Biochemist: A tryptophan sits among the aromatic residues on the strands of our target, MORN repeat-containing protein 2. The target reads: MSESGTVKVSYIFPNGDKYEGECCHTSDGVAMRKGFGTQTSSSGTTYTGEWNDDKMNGSGTLSHPSGAVYKGQFRDNMYHGSGTYHFPDGTKYSGTFSNNRLEGEGEFTDPEGLVWTGNFHGKAAPGLKLKLNM

The starting minibinder reads: QSLEEIITALADLVIKRAEEADDDDSDEIDEMLAELISFLIKIYRDAGGDKELKNVASKQLARLIAKEVSFGIEFKDSLQ

Predicted starting complex, target first:
């Protein structure tokens, strides 16, 4: 088994996806994304951040062609842990994610910068409260 | 029909459209979600002392914001 570190590569996949960043090689010679890297899909989605086991794992930023951006933790190509989802119109949601789903309490920042807190996913949720710094 | 009932019906309709969406109408539905969220924020802020209206608006906002995040992930996340 290879225990060596990573090397930096620049690779263009047959479908037009591009990866620039760190990779390692297994003992069988298989290249796997590991370390820090940027991948741009042919559709325009861009991920910059940590990789492990050929998947998005750790801290990263995923930018969509729509203008939406997620910044936070990833596990096995999914939003998982603390993160912020930025909408194209400048609003955002911050909280905990689990397998791409909202979990626990969070905060929504509206277009005027006001913050709404509460439980966005839950049964028996009472609704949101507007948080004012006055 | 009360404003509270109208708000709830609109949220239910847009969420149902989002659950039935495909790639062809995903941009339209994302716009509908964002517009309704913006509308309900205004309703809440303009409600004054109407606690019932604020409560309904805030509950529907929670549903719509969660749906917009999950909708974006489902239709905009293409690195898989």
């Amino acid at each position: 088994m290879s225990e060596s570190g990573t090397v930096k590569v620049s690779y263009i996949f047959p479908n037009g996806d591009k990866y620039e960043g760190e990779c390692c090689h297994t003992s069988d010679g298989v290249a796997m994304r590991k370390g820090f890297g940027t991948q741009t899909s042919s559709s325009g989605t861009t991920y910059t951040g940590e990789w492990n086991d050929d998947k998005m794992n750790g801290s990263g930023t995923l930018s969509h062609p729509s203008g939406a951006v997620y910044k936070g933790q990833f596990r096995d190509n999914m939003y998982h842990g603390s993160g912020t989802y930025h909408f194209p119109d400048g609003t955002k949601y911050s909280g905990t994610f689990s397998n791409n789903r909202l979990e626990g309490e969070g905060e929504f920042t509206d277009p005027e910068g006001l913050v709404w807190t509460g439980n966005f996913h839950g049964k028996a949720a009472p609704g949101l409260k507007l948080k004012l710094n006055m | 029909q009360s404003l509270e009932e109208i708000i709830t019906a609109l949220a239910d309709l847009v969420i149902k459209r989002a659950e039935e969406a495909d790639d062809d109408d995903s941009d339209e539905i994302d716009e509908m979600l964002a517009e309704l969220i913006s509308f309900l924020i205004k309703i809440y802020r303009d409600a004054g002392g109407d606690k019932e209206l604020k409560n309904v608006a805030s509950k529907q906002l929670a549903r719509l914001i969660a749906k917009e995040v999950s909708f974006g992930i489902e239709f905009k996340d293409s690195l898989q």

Structural biologist: Every structure and effect on binding here is a computed estimate, not a measurement. Each mutant alters the baseline, the best binder so far.

Biochemist: Is glutamate in place of Arg45 going to bind worse?

Structural biologist: Yes, far worse, by prediction. From helix 2, arginine forms a salt bridge with target Glu112 and rests on Leu114. The mutant has no reliable pose, plausibly because like charges now meet.

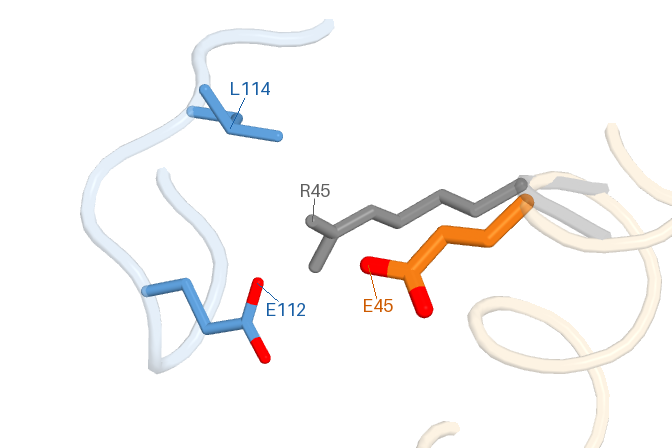
Glutamate in place of Arg45 by target Glu112 and Leu114, overlaid on the baseline pose, with old side chain gray, new orange and target blue. Each close-up shows one of several predicted models, with close polar atoms joined by dashes; the text follows the consensus of the predictions, so the two can differ.

Biochemist: True or false: glutamate in place of Ala62, with threonine in place of Ala66, strengthens binding.

Structural biologist: False; predicted binding weakens. Both helix 3 alanines touch target Phe120, and Ala62 also meets Leu128. The placement becomes uncertain. Polar groups may suit this greasy patch poorly, though neither substitution is isolated.

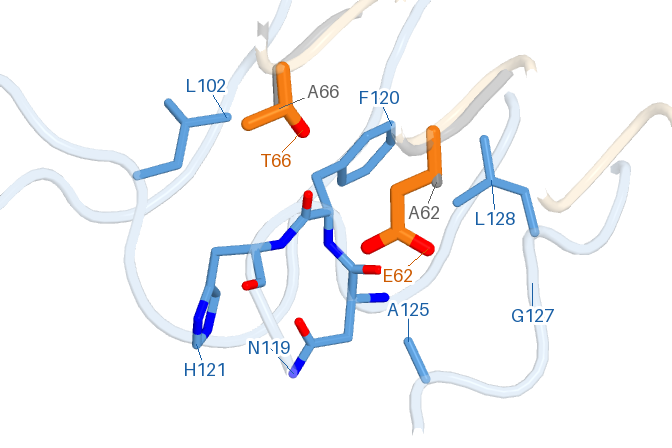
Glutamate and threonine in place of Ala62 and Ala66, overlaid near target Phe120 and Leu128.

Biochemist: Would isoleucine in place of Ser58 hurt the grip?

Structural biologist: Yes, it should weaken it. This helix 3 serine lies against target Leu128. Isoleucine yields no trustworthy pose, perhaps for lack of room.

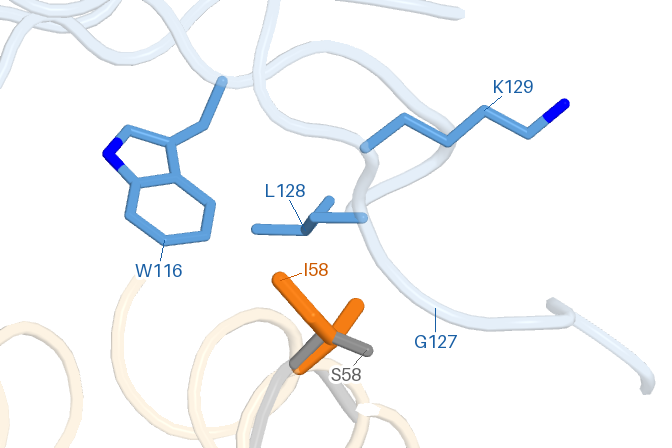
Isoleucine in place of Ser58, overlaid near target Gly127 and Leu128.

Biochemist: Can I order arginine in place of Lys59, with leucine in place of Ala62, without losing binding?

Structural biologist: No, predicted binding drops. On helix 3, Lys59 touches target Pro126, and Ala62 touches Phe120 and Leu128. The docking becomes unclear. Both losing pairs enlarge Ala62, hinting at crowding without proving it.

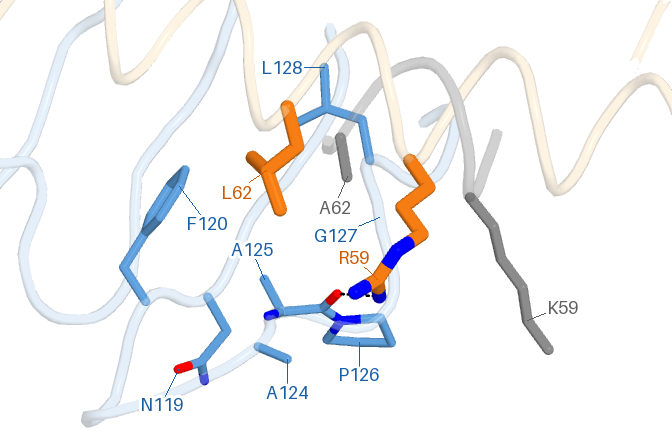
Arginine and leucine in place of Lys59 and Ala62, near target Phe120, Pro126 and Leu128.

Biochemist: Is valine in place of Ile73, with glutamate in place of Ser78, worse than the baseline?

Structural biologist: Yes, it is predicted worse. Ile73, on helix 3, meets target Tyr79 and Asn100, while the binder's loop residue Ser78 grazes target Thr45. No dependable pose emerges, and either substitution could be responsible.

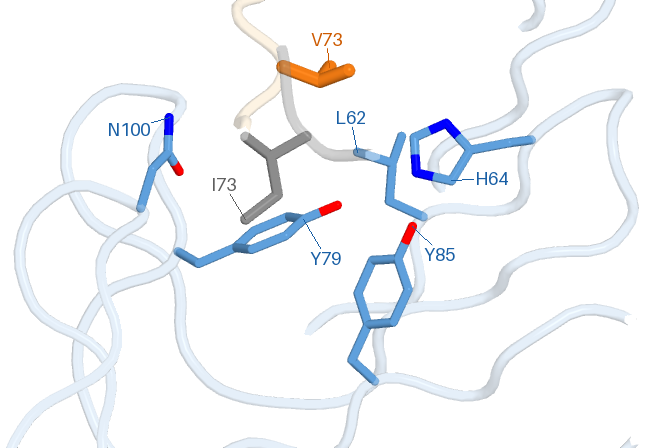
Valine in place of Ile73, overlaid near target Tyr79 and Asn100.

Biochemist: Will valine in place of Ile73 bind worse alongside serine in place of Lys76?

Structural biologist: Yes, worse in the model, with an unsettled pose. Lys76, on helix 3, has a backbone hydrogen bond to target His64, which serine could in principle keep. Suspicion falls on the shared, shorter valine, though it never appears alone.

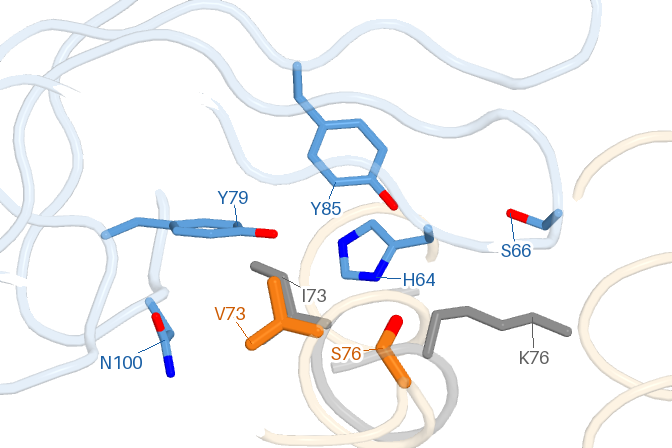
Valine and serine in place of Ile73 and Lys76, near target His64, Tyr79 and Asn100.

Biochemist: True or false: serine in place of Ile65 strengthens binding.

Structural biologist: False; computed binding is far weaker. Isoleucine reaches from helix 3 to target Phe108 and Phe120. Small, polar serine probably leaves those rings uncovered, and no convincing pose remains.

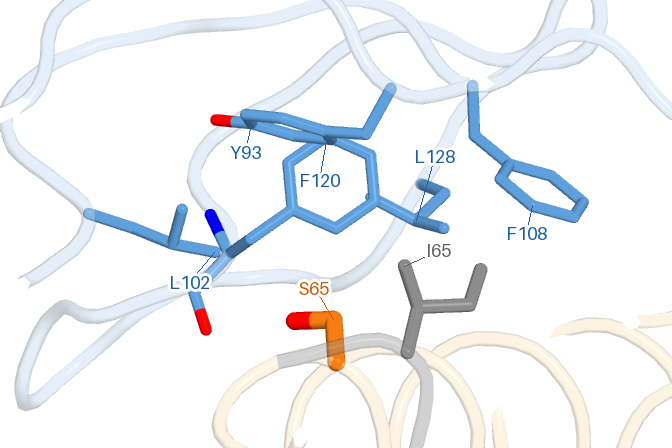
Serine in place of Ile65, overlaid near target Phe108 and Phe120.

Biochemist: Would tyrosine in place of Ser58 hurt the grip?

Structural biologist: Yes, severely, the prediction says, and the pose is doubtful. With isoleucine also losing, space beside target Leu128 seems tight.

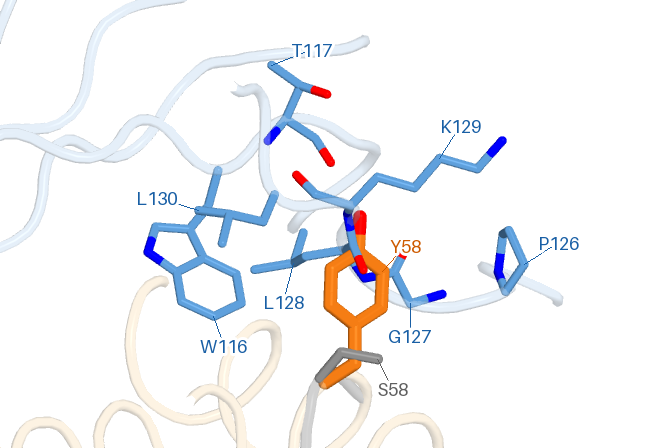
Tyrosine in place of Ser58, overlaid near target Trp116 and Leu128.

Biochemist: Can I safely order tyrosine in place of Ile37?

Structural biologist: No, expected binding falls sharply. Ile37, on helix 2, only brushes target Phe108, which hardly explains the loss of a credible pose. The ring might disturb the binder's own packing.

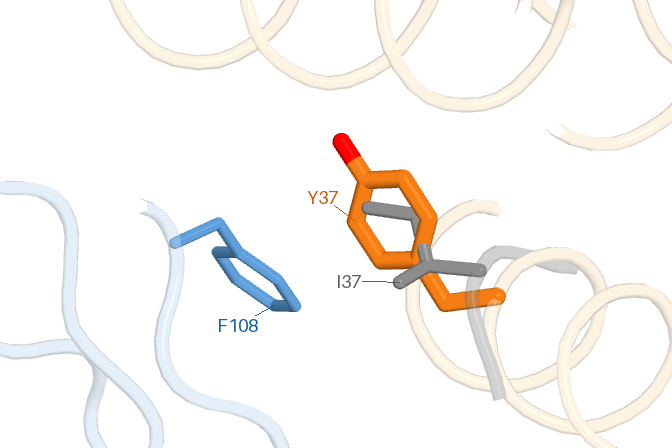
Tyrosine in place of Ile37, overlaid near target Phe108.

Biochemist: Is proline in place of Glu68 worse than the baseline?

Structural biologist: Yes, far worse as modelled. Glutamate leans on target Phe87, whereas the mutant cannot be placed reliably. Proline lacks a backbone amide hydrogen and probably distorts helix 3.

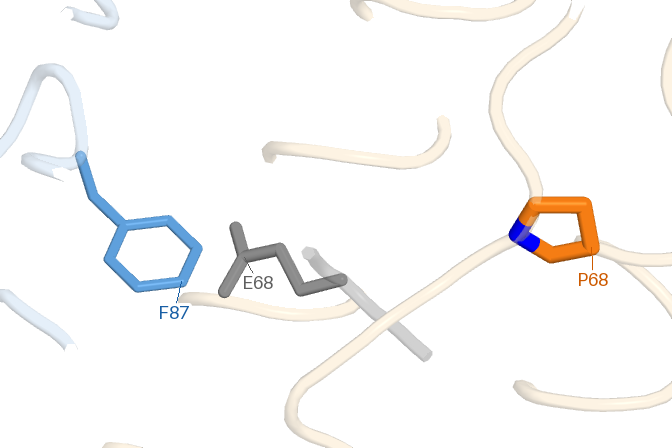
Proline in place of Glu68, overlaid near target Phe87.

Biochemist: Is arginine in place of Glu68, with tyrosine in place of Lys76, going to bind worse?

Structural biologist: No, far better by prediction, making this the baseline. Arginine keeps the contact with target Phe87 and adds a salt bridge to Asp89. Tyrosine trades the backbone hydrogen bond for packing on target His64, Ser66 and Ala68. Binder Ile65 loses target Phe120, and binder Asp77 shifts from target His64 to Leu62. Either substitution, or both, could drive the gain.

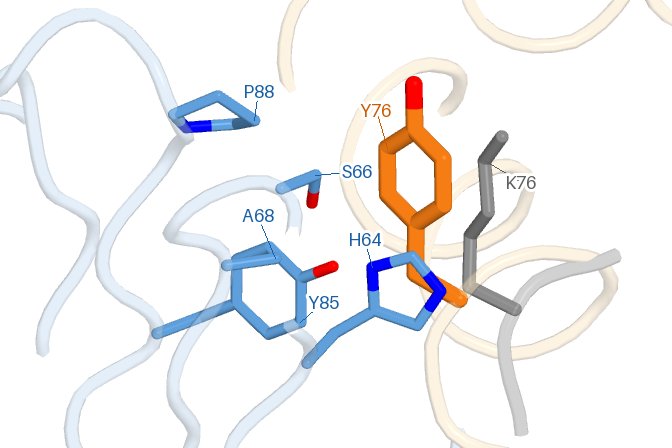
Tyrosine in place of Lys76, near target His64, Ser66 and Ala68.

Biochemist: True or false: isoleucine in place of Ala66 strengthens binding.

Structural biologist: False; predicted binding is essentially unchanged, so alanine stays. Both touch target Phe120, suggesting that extra bulk fits but adds little.

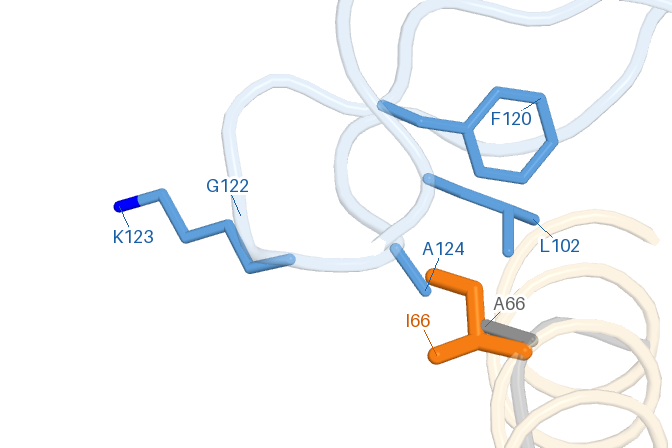
Isoleucine in place of Ala66, near target Leu102 and Phe120.

Biochemist: Would lysine in place of Glu19, with arginine in place of Lys67, hurt the grip?

Structural biologist: No, it should hold steady, and the baseline stands. These positions, on helices 1 and 3, make no lasting target contact before or after. Binder Leu79 loses target Thr45, apparently harmlessly.

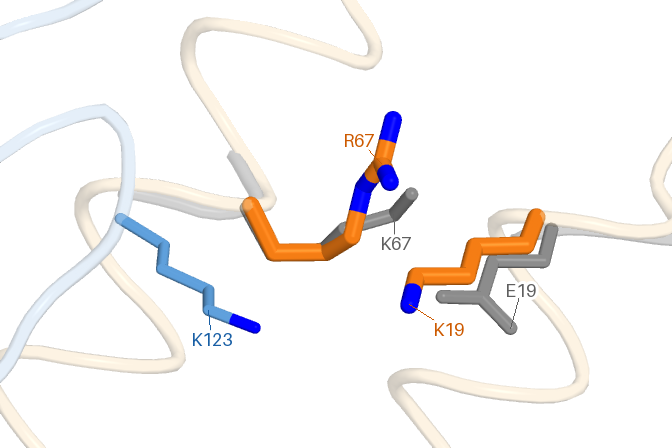
Lysine and arginine in place of Glu19 and Lys67, with target Lys123.

Biochemist: Can I order asparagine in place of Ile41 without worry?

Structural biologist: No, modelled binding drops steeply. From helix 2, isoleucine packs against target Asp110 and Trp116. Asparagine hydrogen-bonds to Asp110 but leaves the tryptophan, and contacts shift along helix 3. The new bond seemingly cannot repay the lost hydrophobic packing.

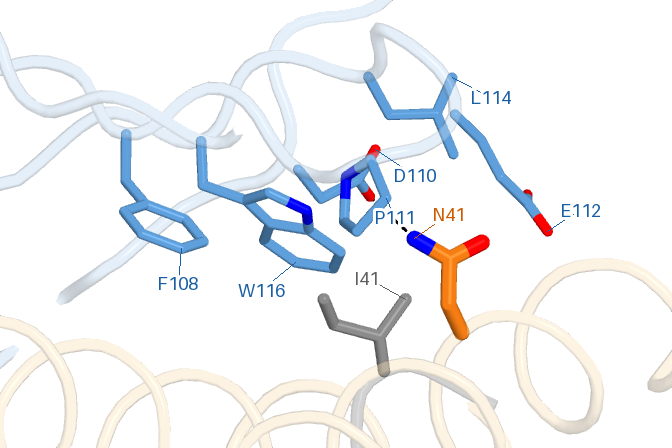
Asparagine in place of Ile41, near target Asp110 and Trp116.

Biochemist: Is isoleucine in place of Arg68 worse than the baseline?

Structural biologist: Yes, predicted far worse, with no secure pose. Isoleucine might cover target Phe87 but cannot pair with Asp89, which suggests that arginine's reach and charge matter.

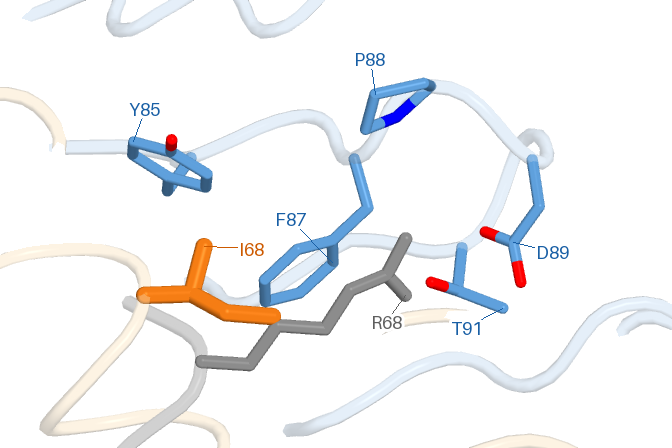
Isoleucine in place of Arg68, near target Phe87 and Asp89.

Biochemist: Is glutamate in place of Ser70 going to bind worse?

Structural biologist: No, it is predicted better and becomes the baseline. This helix 3 serine has no steady contact, while glutamate skims target Asn100, Arg101 and Leu102. Binder Ser58 and Lys59 also settle against target Gly127 as binder Ala62 leaves it. Attraction to Arg101 may help, though no salt bridge appears.

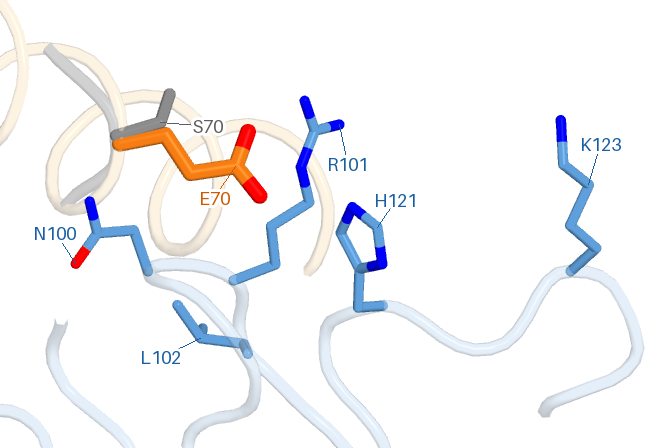
Glutamate in place of Ser70, near target Asn100, Arg101 and Leu102.

Biochemist: True or false: glycine in place of Asp77 strengthens binding.

Structural biologist: True, computed binding improves, and glycine is kept. This loop aspartate touches target Leu62 and Tyr79, hydrogen-bonding to the latter; glycine scarcely reaches either. Binder Ile73 gains target Phe97, while binder Tyr44 loses target Leu130. The contacts offer no clear explanation, but flexibility or removing a partly buried charge might help.

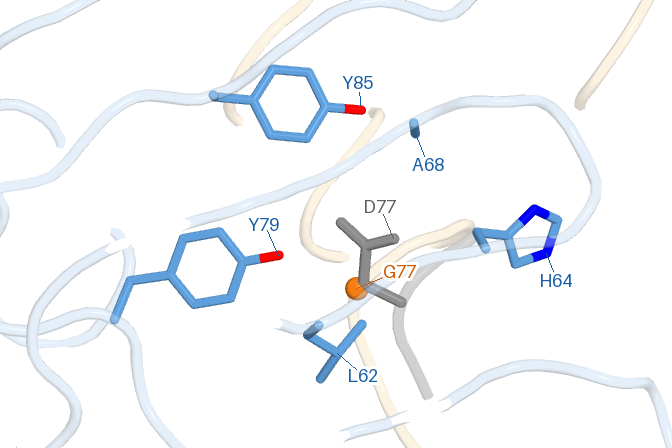
Glycine in place of Asp77, near target Leu62 and Tyr79.

Biochemist: Which design comes out best?

Structural biologist: The one carrying Arg68, Glu70, Tyr76 and Gly77, predicted to bind far better than the start, with a confidently modelled interface: QSLEEIITALADLVIKRAEEADDDDSDEIDEMLAELISFLIKIYRDAGGDKELKNVASKQLARLIAKRVEFGIEFYGSLQ

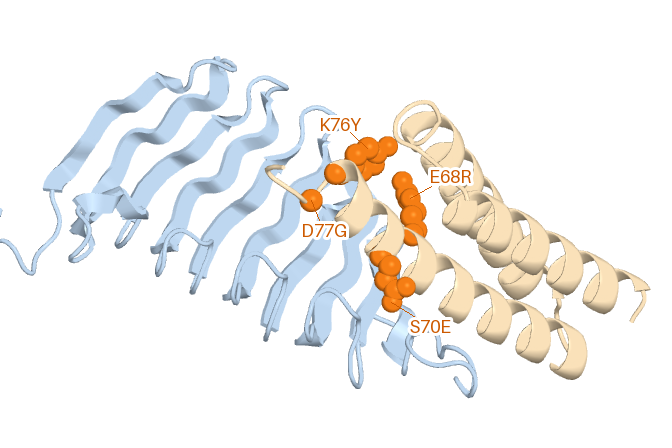
The final complex, target pale blue and binder pale orange, with changed side chains as orange spheres.

Biochemist: So what does this target want from a binder?

Structural biologist: The predictions favor hydrophobic side chains over its aromatic surface: binder Ile41, Tyr44 and Leu61 on target Trp116, binder Ile37 and Ile65 on target Phe108, and binder Val69 and Ile73 around target Phe97. Binder Tyr76 lies on target His64, and binder Leu79 reaches target Tyr47 and Trp51. They also favor binder Arg45 and Arg68 opposite target Glu112 and Asp89, with glutamate at binder position 70 and glycine at 77.

Keep binder position 58 small, and probably 62, while 66 tolerates isoleucine. Avoid polar replacements at 41 and 65, an acid at 45, tyrosine at 37, and proline or isoleucine at 68.